# Side-chain swaps in a nanobody against an ABM domain protein

The target was an ABM domain-containing protein from Alphaproteobacteria.

Target sequence: MYFCLSKVEFESKKSMEVLSSYSDTLAKEKGDELGILMRYRVDISENTGIVVFIYENKKDFEKHYNESIKESIDMLKTQGHWIQLNHGDIKSFTVNNNKIKLDFIDQ

Starting nanobody, numbered sequentially: EVQLVESGGGLVQAGGSLRLSCVASGITIIRLVLAWYRQPPGNERDWVATIVFKRIEYADSVKGRFTVSRDNAKNTLYLQMNSLEPEDTATYYCWDEINDIWGQGTLVTVSS

Backbone model:
Amino acid sequence: MYFCLSKVEFESKKSMEVLSSYSDTLAKEKGDELGILMRYRVDISENTGIVVFIYENKKDFEKHYNESIKESIDMLKTQGHWIQLNHGDIKSFTVNNNKIKLDFIDQ
Amino acid sequence: EVQLVESGGGLVQAGGSLRLSCVASGITIIRLVLAWYRQPPGNERDWVATIVFKRIEYADSVKGRFTVSRDNAKNTLYLQMNSLEPEDTATYYCWDEINDIWGQGTLVTVSS
């Protein structure tokens, strides 16, 4: 499995709210097409957020990078935001079974 | 300080075309998240299209007929409207979603 972390310091609280909403929507609509197995977003302050992506392999990350992430980084920097990307192979992954329970509700 | 000014509205016959402009001042347009809205006479404002980075989304009612583009050198957002119908009659607004700033609007009237 492959890991990618994006950290963004937005110019304003409003820009964080707006841009994160569009990013969340894109992941819901095209996440499978982009090769994303898992995504979650964390707001660590009023203007700073982290998004984590998990992929099956590095090739799926490279597809997502070339089709979407690269452009998003360029546009975020052009808009005056700060962004840092870190990625790599997942070497260890642990799930504590008694602490995690998934409930699925049919819709 | 941030201002949006729309222009290019007017009277056009059904099937015709118009291009609306939204000129930004006080900030460069590339730093904005911009949308087009329209308000038909006596009705609420309806979403038309949004540009976020290079992604453009359209309302179903205008998809295929309207095209959004941006000219960063002129600090201008455009709405190209083709195959206009009487139902497209409205005051058209551009909106800066991040700063919650609206332009004053430009009237488009489509006659049958």

All structures and shifts in binding here came from computation, not experiment.

## p.Phe53Gly + p.Arg55His

In the binder's CDR2, Phe53 originally rested against target Leu19, Met75 and Leu76, while Arg55 touched target Leu26 and formed a salt bridge with Glu29. With glycine and histidine there, the model rated binding less likely than for the starting design, the first incumbent. No reliable pose emerged, but stripping a ring from a hydrophobic patch plausibly hurt.

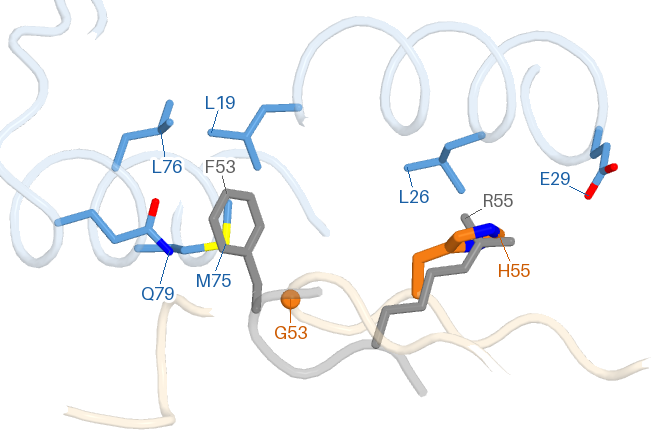
The swaps p.Phe53Gly + p.Arg55His, with old side chains gray, new ones orange and target residues, including Leu19, Glu29 and Met75, blue. In every panel, a dashed line is a polar contact in that particular model; some don't hold up in repeat predictions, and the text doesn't count them.

## p.Arg31Thr + p.Lys54Gln + p.Arg55Tyr

Neutral residues replaced binder Arg31, which met target Glu11 and Gln79, Lys54, which touched target Glu71, and Arg55. The predicted chance of binding was about the same, so the incumbent stayed. Gln54 hydrogen-bonded to target Ser68 and Ser72, and Tyr55 reached target Leu26, Leu34 and Ser68. These gains may have offset the lost salt bridges to Glu11 and Glu29.

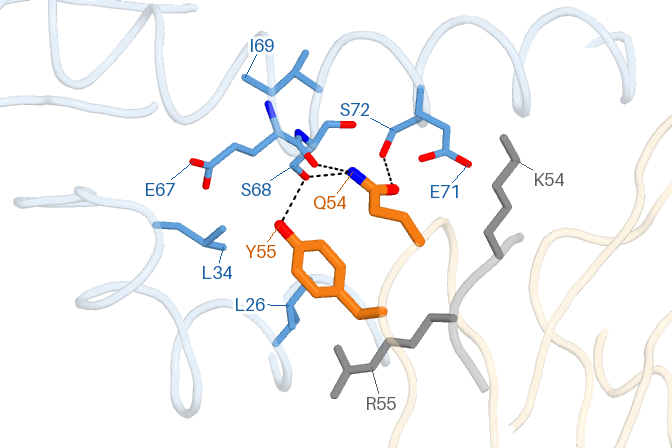
The swaps p.Lys54Gln + p.Arg55Tyr near target Leu26, Ser68 and Ser72.

## p.Ile30Met + p.Arg31Leu + p.Thr50Met

Binder Ile30 had touched target Thr78 and made a backbone hydrogen bond to Gln79, while Thr50 lay against target Tyr22. Methionine at both, with leucine at 31, made binding less likely by the model. The complex was too uncertain to read, though leucine could not have kept the salt bridge to target Glu11.

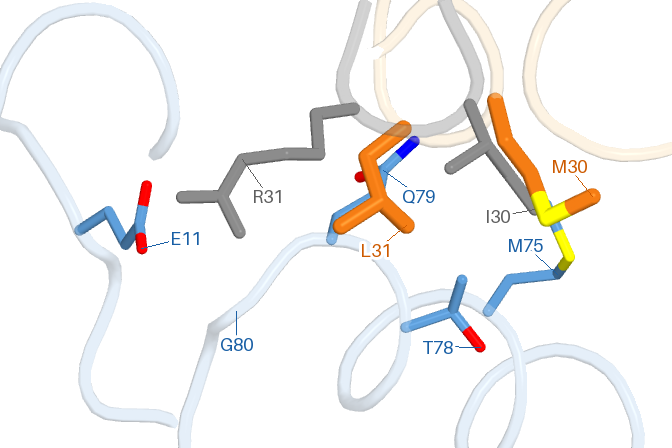
The swaps p.Ile30Met + p.Arg31Leu, overlaid on the earlier pose, near target Glu11, Thr78 and Gln79.

## p.Arg31Leu + p.Val52Ala + p.Arg55Phe

Both salt-bridging binder arginines became hydrophobic, and Val52, which touched target Tyr22, shrank to alanine. The model judged this variant less likely to bind and could not place it reliably. Losing both charge pairs was one possible cause.

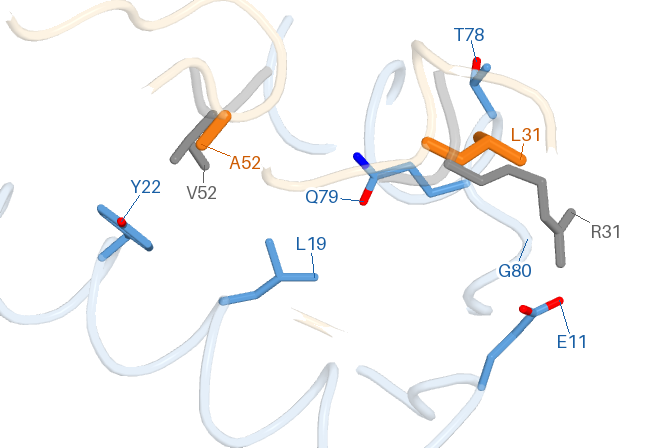
The swaps p.Arg31Leu + p.Val52Ala, overlaid on the earlier pose, near target Glu11 and Tyr22.

## p.Ile30Tyr + p.Val33Met

Two CDR1 residues grew: Ile30, beside target Thr78, and Val33, against target Val18 and Tyr22. The modelled likelihood of binding fell. Crowding might explain that, although there was no trustworthy pose to check.

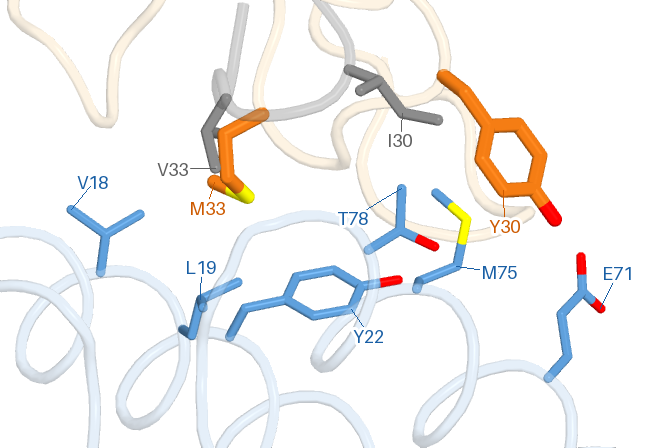
The swaps p.Ile30Tyr + p.Val33Met near target Val18, Tyr22 and Thr78.

## p.Leu32Asn + p.Val33Leu + p.Glu97Asn

Binder Leu32 only grazed target Gln79, whereas Glu97 in CDR3 contacted target Val18 and hydrogen-bonded to Tyr22. With asparagine at both and leucine at 33, binding was predicted to be less likely. The new contacts were unresolved, but the shorter Asn97 may have fallen short of the tyrosine.

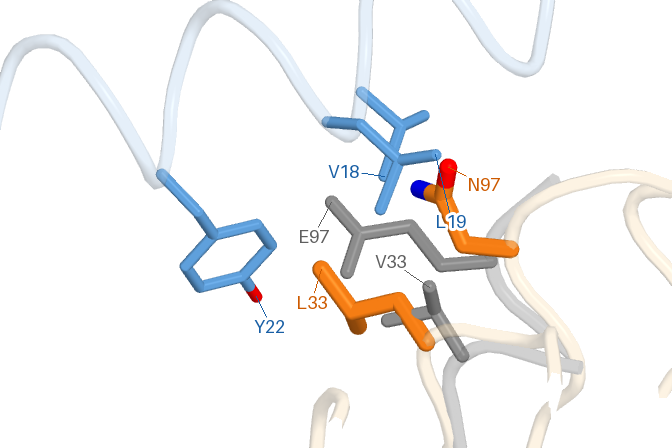
The swaps p.Val33Leu + p.Glu97Asn, overlaid on the earlier pose, near target Val18 and Tyr22.

## p.Arg31Leu + p.Val33Ala

This variant removed the binder's charge facing target Glu11 and trimmed its valine beside target Val18 and Tyr22. It came out less likely to bind, by the model, with no settled orientation. Either swap could have been responsible.

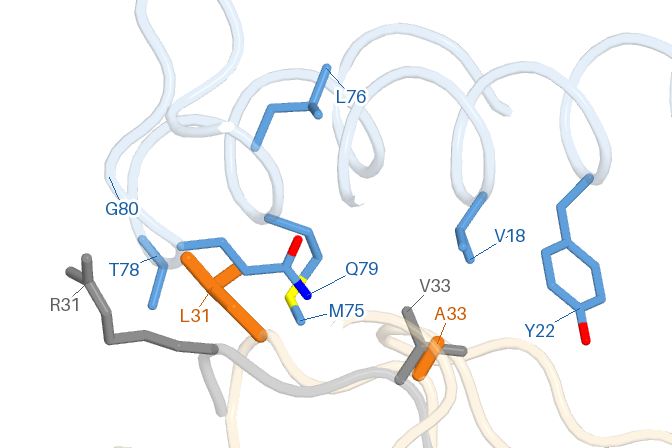
The swaps p.Arg31Leu + p.Val33Ala, overlaid on the earlier pose, near target Val18, Tyr22 and Gln79.

## p.Leu32Ile + p.Thr50Ile + p.Arg55Ser

Isoleucines replaced binder Leu32 and Thr50, near target Gln79 and Tyr22 respectively, and serine replaced Arg55. Binding looked less likely to the model, leaving the starting design as incumbent. No dependable structure resulted, but serine was probably too short to cover target Leu26 as arginine had.

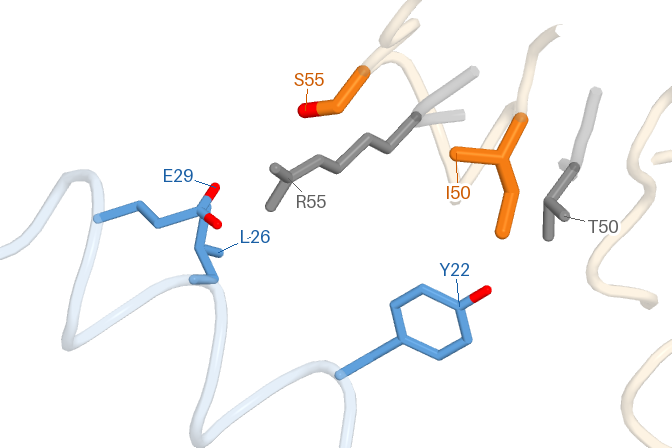
The swaps p.Thr50Ile + p.Arg55Ser near target Tyr22, Leu26 and Glu29.

## p.Ile29Gln + p.Val52Ala + p.Arg55Tyr

Binder Ile29 had no steady partner, Val52 touched target Tyr22, and Arg55 met target Leu26 and Glu29. With glutamine, alanine and tyrosine in their places, the variant was more likely to bind by the model and became the incumbent.

Tyr55 lay against target Tyr22, Thr25 and Leu26, Ala52 still touched Tyr22, and Gln29 brushed target Thr78 and Gln79. Elsewhere, binder Leu32 settled against target Leu19, Met75 and Gln79, while binder Arg31 lost its salt bridge. A smaller residue at 52 and a ring at 55 may together have allowed a snugger hydrophobic fit.

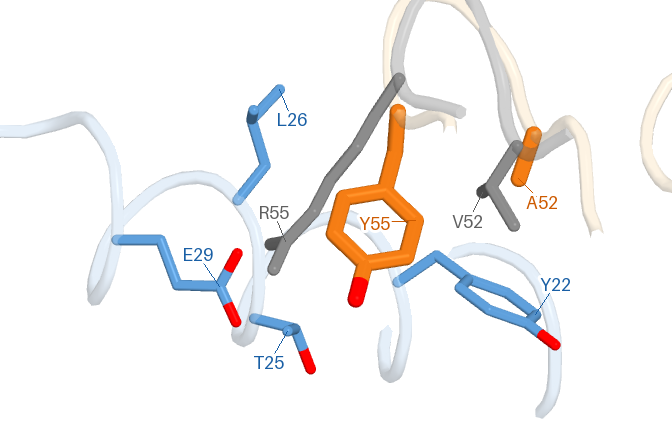
The swaps p.Val52Ala + p.Arg55Tyr near target Tyr22, Thr25 and Leu26, with the old binder overlaid on the new pose.

## p.Tyr55Phe + p.Ile98Ser

The binder's new tyrosine lost its hydroxyl, and Ile98, which covered target Ser15, Val18 and Leu19, became serine. The model found binding far less likely and offered no convincing pose. Losing CDR3's hydrophobic contact seemed the bigger chemical change, but the hydroxyl could also have mattered.

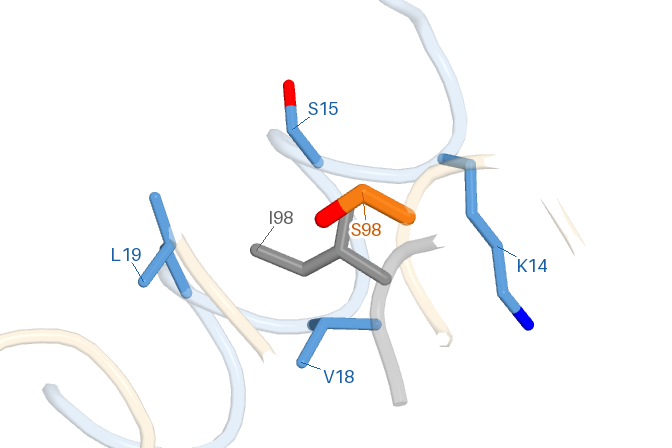
The swap p.Ile98Ser near target Ser15, Val18 and Leu19.

## p.Ile30Leu + p.Thr50Ile + p.Phe53Leu

In the incumbent, Ile30 met target Met75 and Gln79, Thr50 touched target Tyr22, and Phe53 covered target Leu19, Ser72, Met75 and Leu76. Swapping all three raised the predicted likelihood of binding, and they were carried forward.

Leu30 kept the backbone hydrogen bond to Gln79, Ile50 stayed on Tyr22, and Leu53 retained the ring's hydrophobic partners. With no new partners, the contacts did not explain the gain, though isoleucine may have suited the aromatic neighbor better than polar threonine.

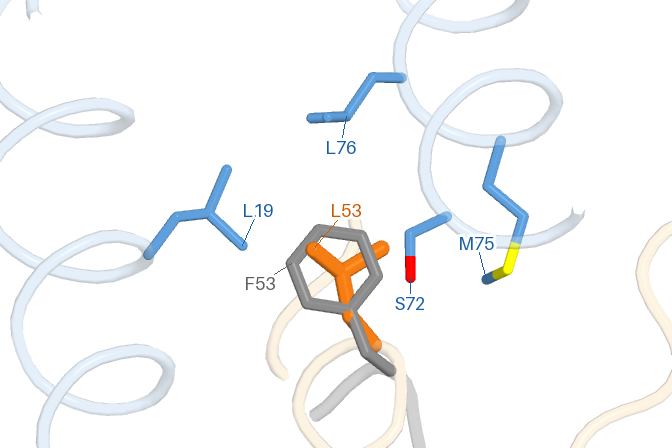
The swap p.Phe53Leu near target Leu19, Met75 and Leu76.

## p.Arg31Gly + p.Ala52His + p.Lys54Arg

By now binder Arg31 hydrogen-bonded to target Gln79, Ala52 touched target Tyr22, and Lys54 met target Ser68 and paired with Glu71. Glycine, histidine and arginine there left the variant less likely to bind, by the model.

Arg54 kept the salt bridge and new hydrogen bonds appeared, but Gly31 hardly reached Gln79, and binder Tyr55 came off target Tyr22 and Thr25. The bulkier His52, still on Tyr22, may have displaced it.

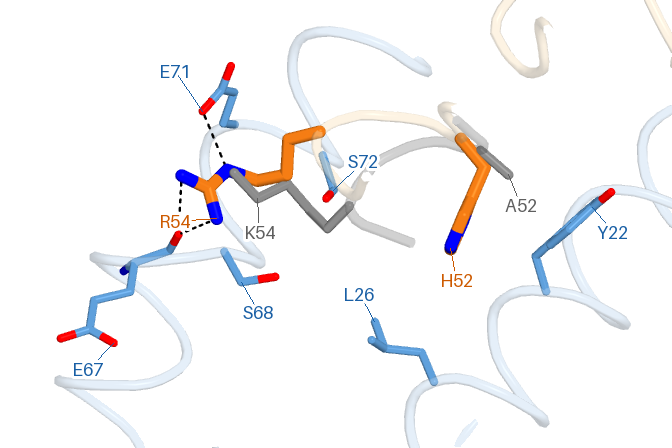
The swaps p.Ala52His + p.Lys54Arg near target Tyr22, Glu67 and Glu71.

## p.Leu30Val + p.Arg31Leu + p.Leu53Phe

Binder Leu30 and Arg31, both hydrogen-bonded to target Gln79, became valine and leucine, and phenylalanine returned to the patch around target Leu19. Predicted binding became far less likely. Val30 kept the backbone bond and Phe53 regained its former contacts, but Leu31 only skimmed Gln79. That lost hydrogen bond may have contributed, although it hardly explained so large a drop.

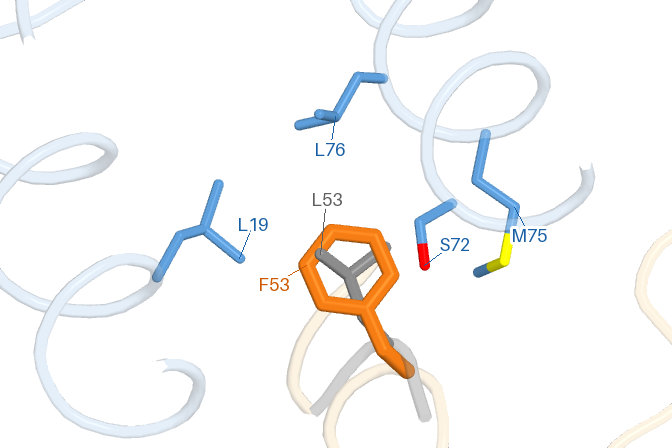
The swap p.Leu53Phe near target Leu19, Ser72, Met75 and Leu76.

## p.Arg31Ser + p.Lys54Gln

Neutral polar residues replaced binder Arg31 and Lys54, the partners of target Gln79 and Glu71. By the model, this variant was much less likely to bind, and its placement was uncertain. Serine may have lacked arginine's reach.

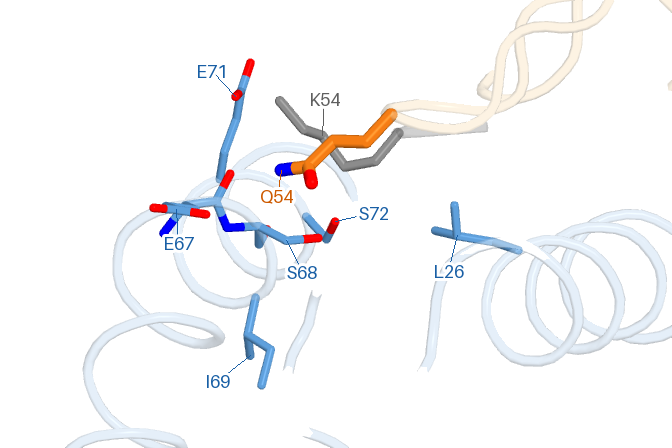
The swap p.Lys54Gln, overlaid on the earlier pose, near target Ser68 and Glu71.

## p.Leu32Asp + p.Val33Ala + p.Leu53Asn

Binder Leu32 and Leu53 shared target Leu19, Met75 and Leu76, while Val33 touched target Val18, Leu19 and Tyr22. Making the leucines polar and trimming the valine sharply lowered the modelled chance of binding. No firm pose was found, but burying a charge and an amide on that greasy patch would probably have been costly.

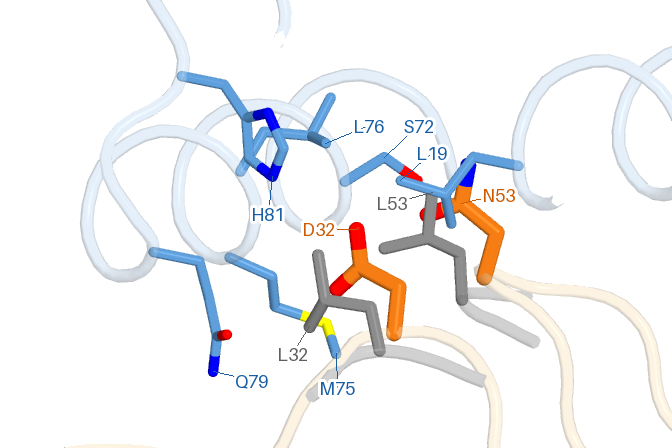
The swaps p.Leu32Asp + p.Leu53Asn, overlaid on the earlier pose, near target Leu19, Met75 and Leu76.

## p.Val33Ala + p.Lys54Gln

Binder Val33, against target Val18, Leu19 and Tyr22, was shortened, and Lys54, paired with target Glu71, lost its charge. The model rated this variant more likely to bind, making it the incumbent.

Ala33 kept only target Tyr22 and Gln54 only target Ser68, so the contacts gave no clear reason. Both swaps had appeared in losing variants, which suggested that their companions at binder positions 31, 32 or 53 had contributed to those losses.

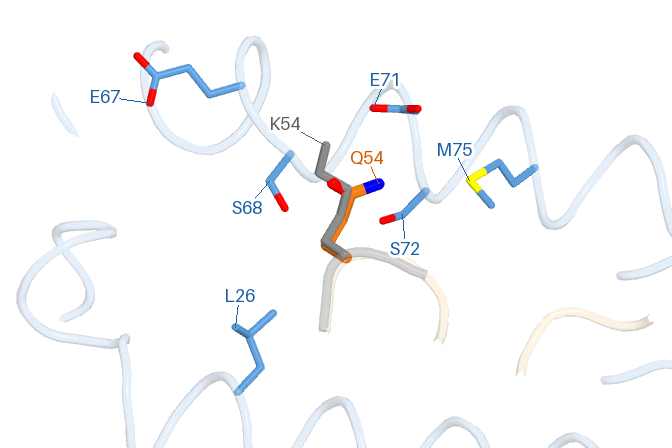
The swap p.Lys54Gln near target Ser68, Glu71 and Ser72.

## The resulting design and what the target favored

The best design carried p.Ile29Gln + p.Ile30Leu + p.Val33Ala + p.Thr50Ile + p.Val52Ala + p.Phe53Leu + p.Lys54Gln + p.Arg55Tyr. By the model, it was far more likely to bind than the start, with a confidently predicted interface.

Final sequence: EVQLVESGGGLVQAGGSLRLSCVASGITQLRLALAWYRQPPGNERDWVAIIALQYIEYADSVKGRFTVSRDNAKNTLYLQMNSLEPEDTATYYCWDEINDIWGQGTLVTVSS

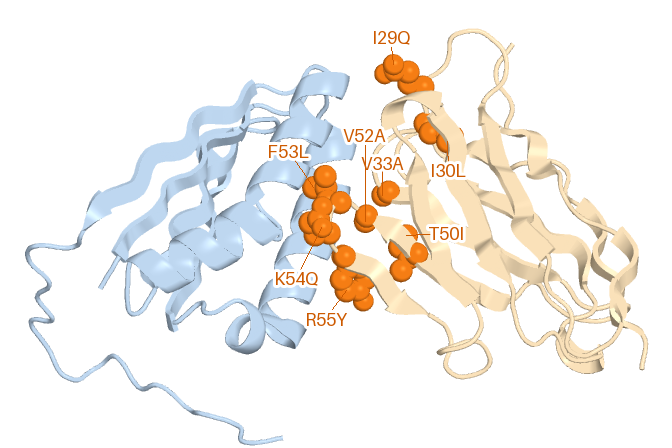
The final complex, with the target pale blue, the binder pale orange and side chains differing from the start as orange spheres.

The predictions favored hydrophobic cover on the target's helices: binder Leu32 and Leu53 over target Leu19, Met75 and Leu76, and binder Ile98 over target Val18 and Leu19. Around target Tyr22, they favored a binder with alanines at 33 and 52, isoleucine at 50 and tyrosine at 55. Hydrogen bonds tied binder Glu97 to target Tyr22 and binder Leu30 to target Gln79. Since swaps came in groups, the support was for combinations.

The starting salt bridges appeared dispensable, and neutral glutamine served at binder position 54. Still, no variant replacing Arg31 came out ahead, although it was not among the final contacts. The predictions favored keeping it, and avoiding polar residues at binder positions 32, 53 and 98, glycine at 53, and extra bulk at 33 or 52.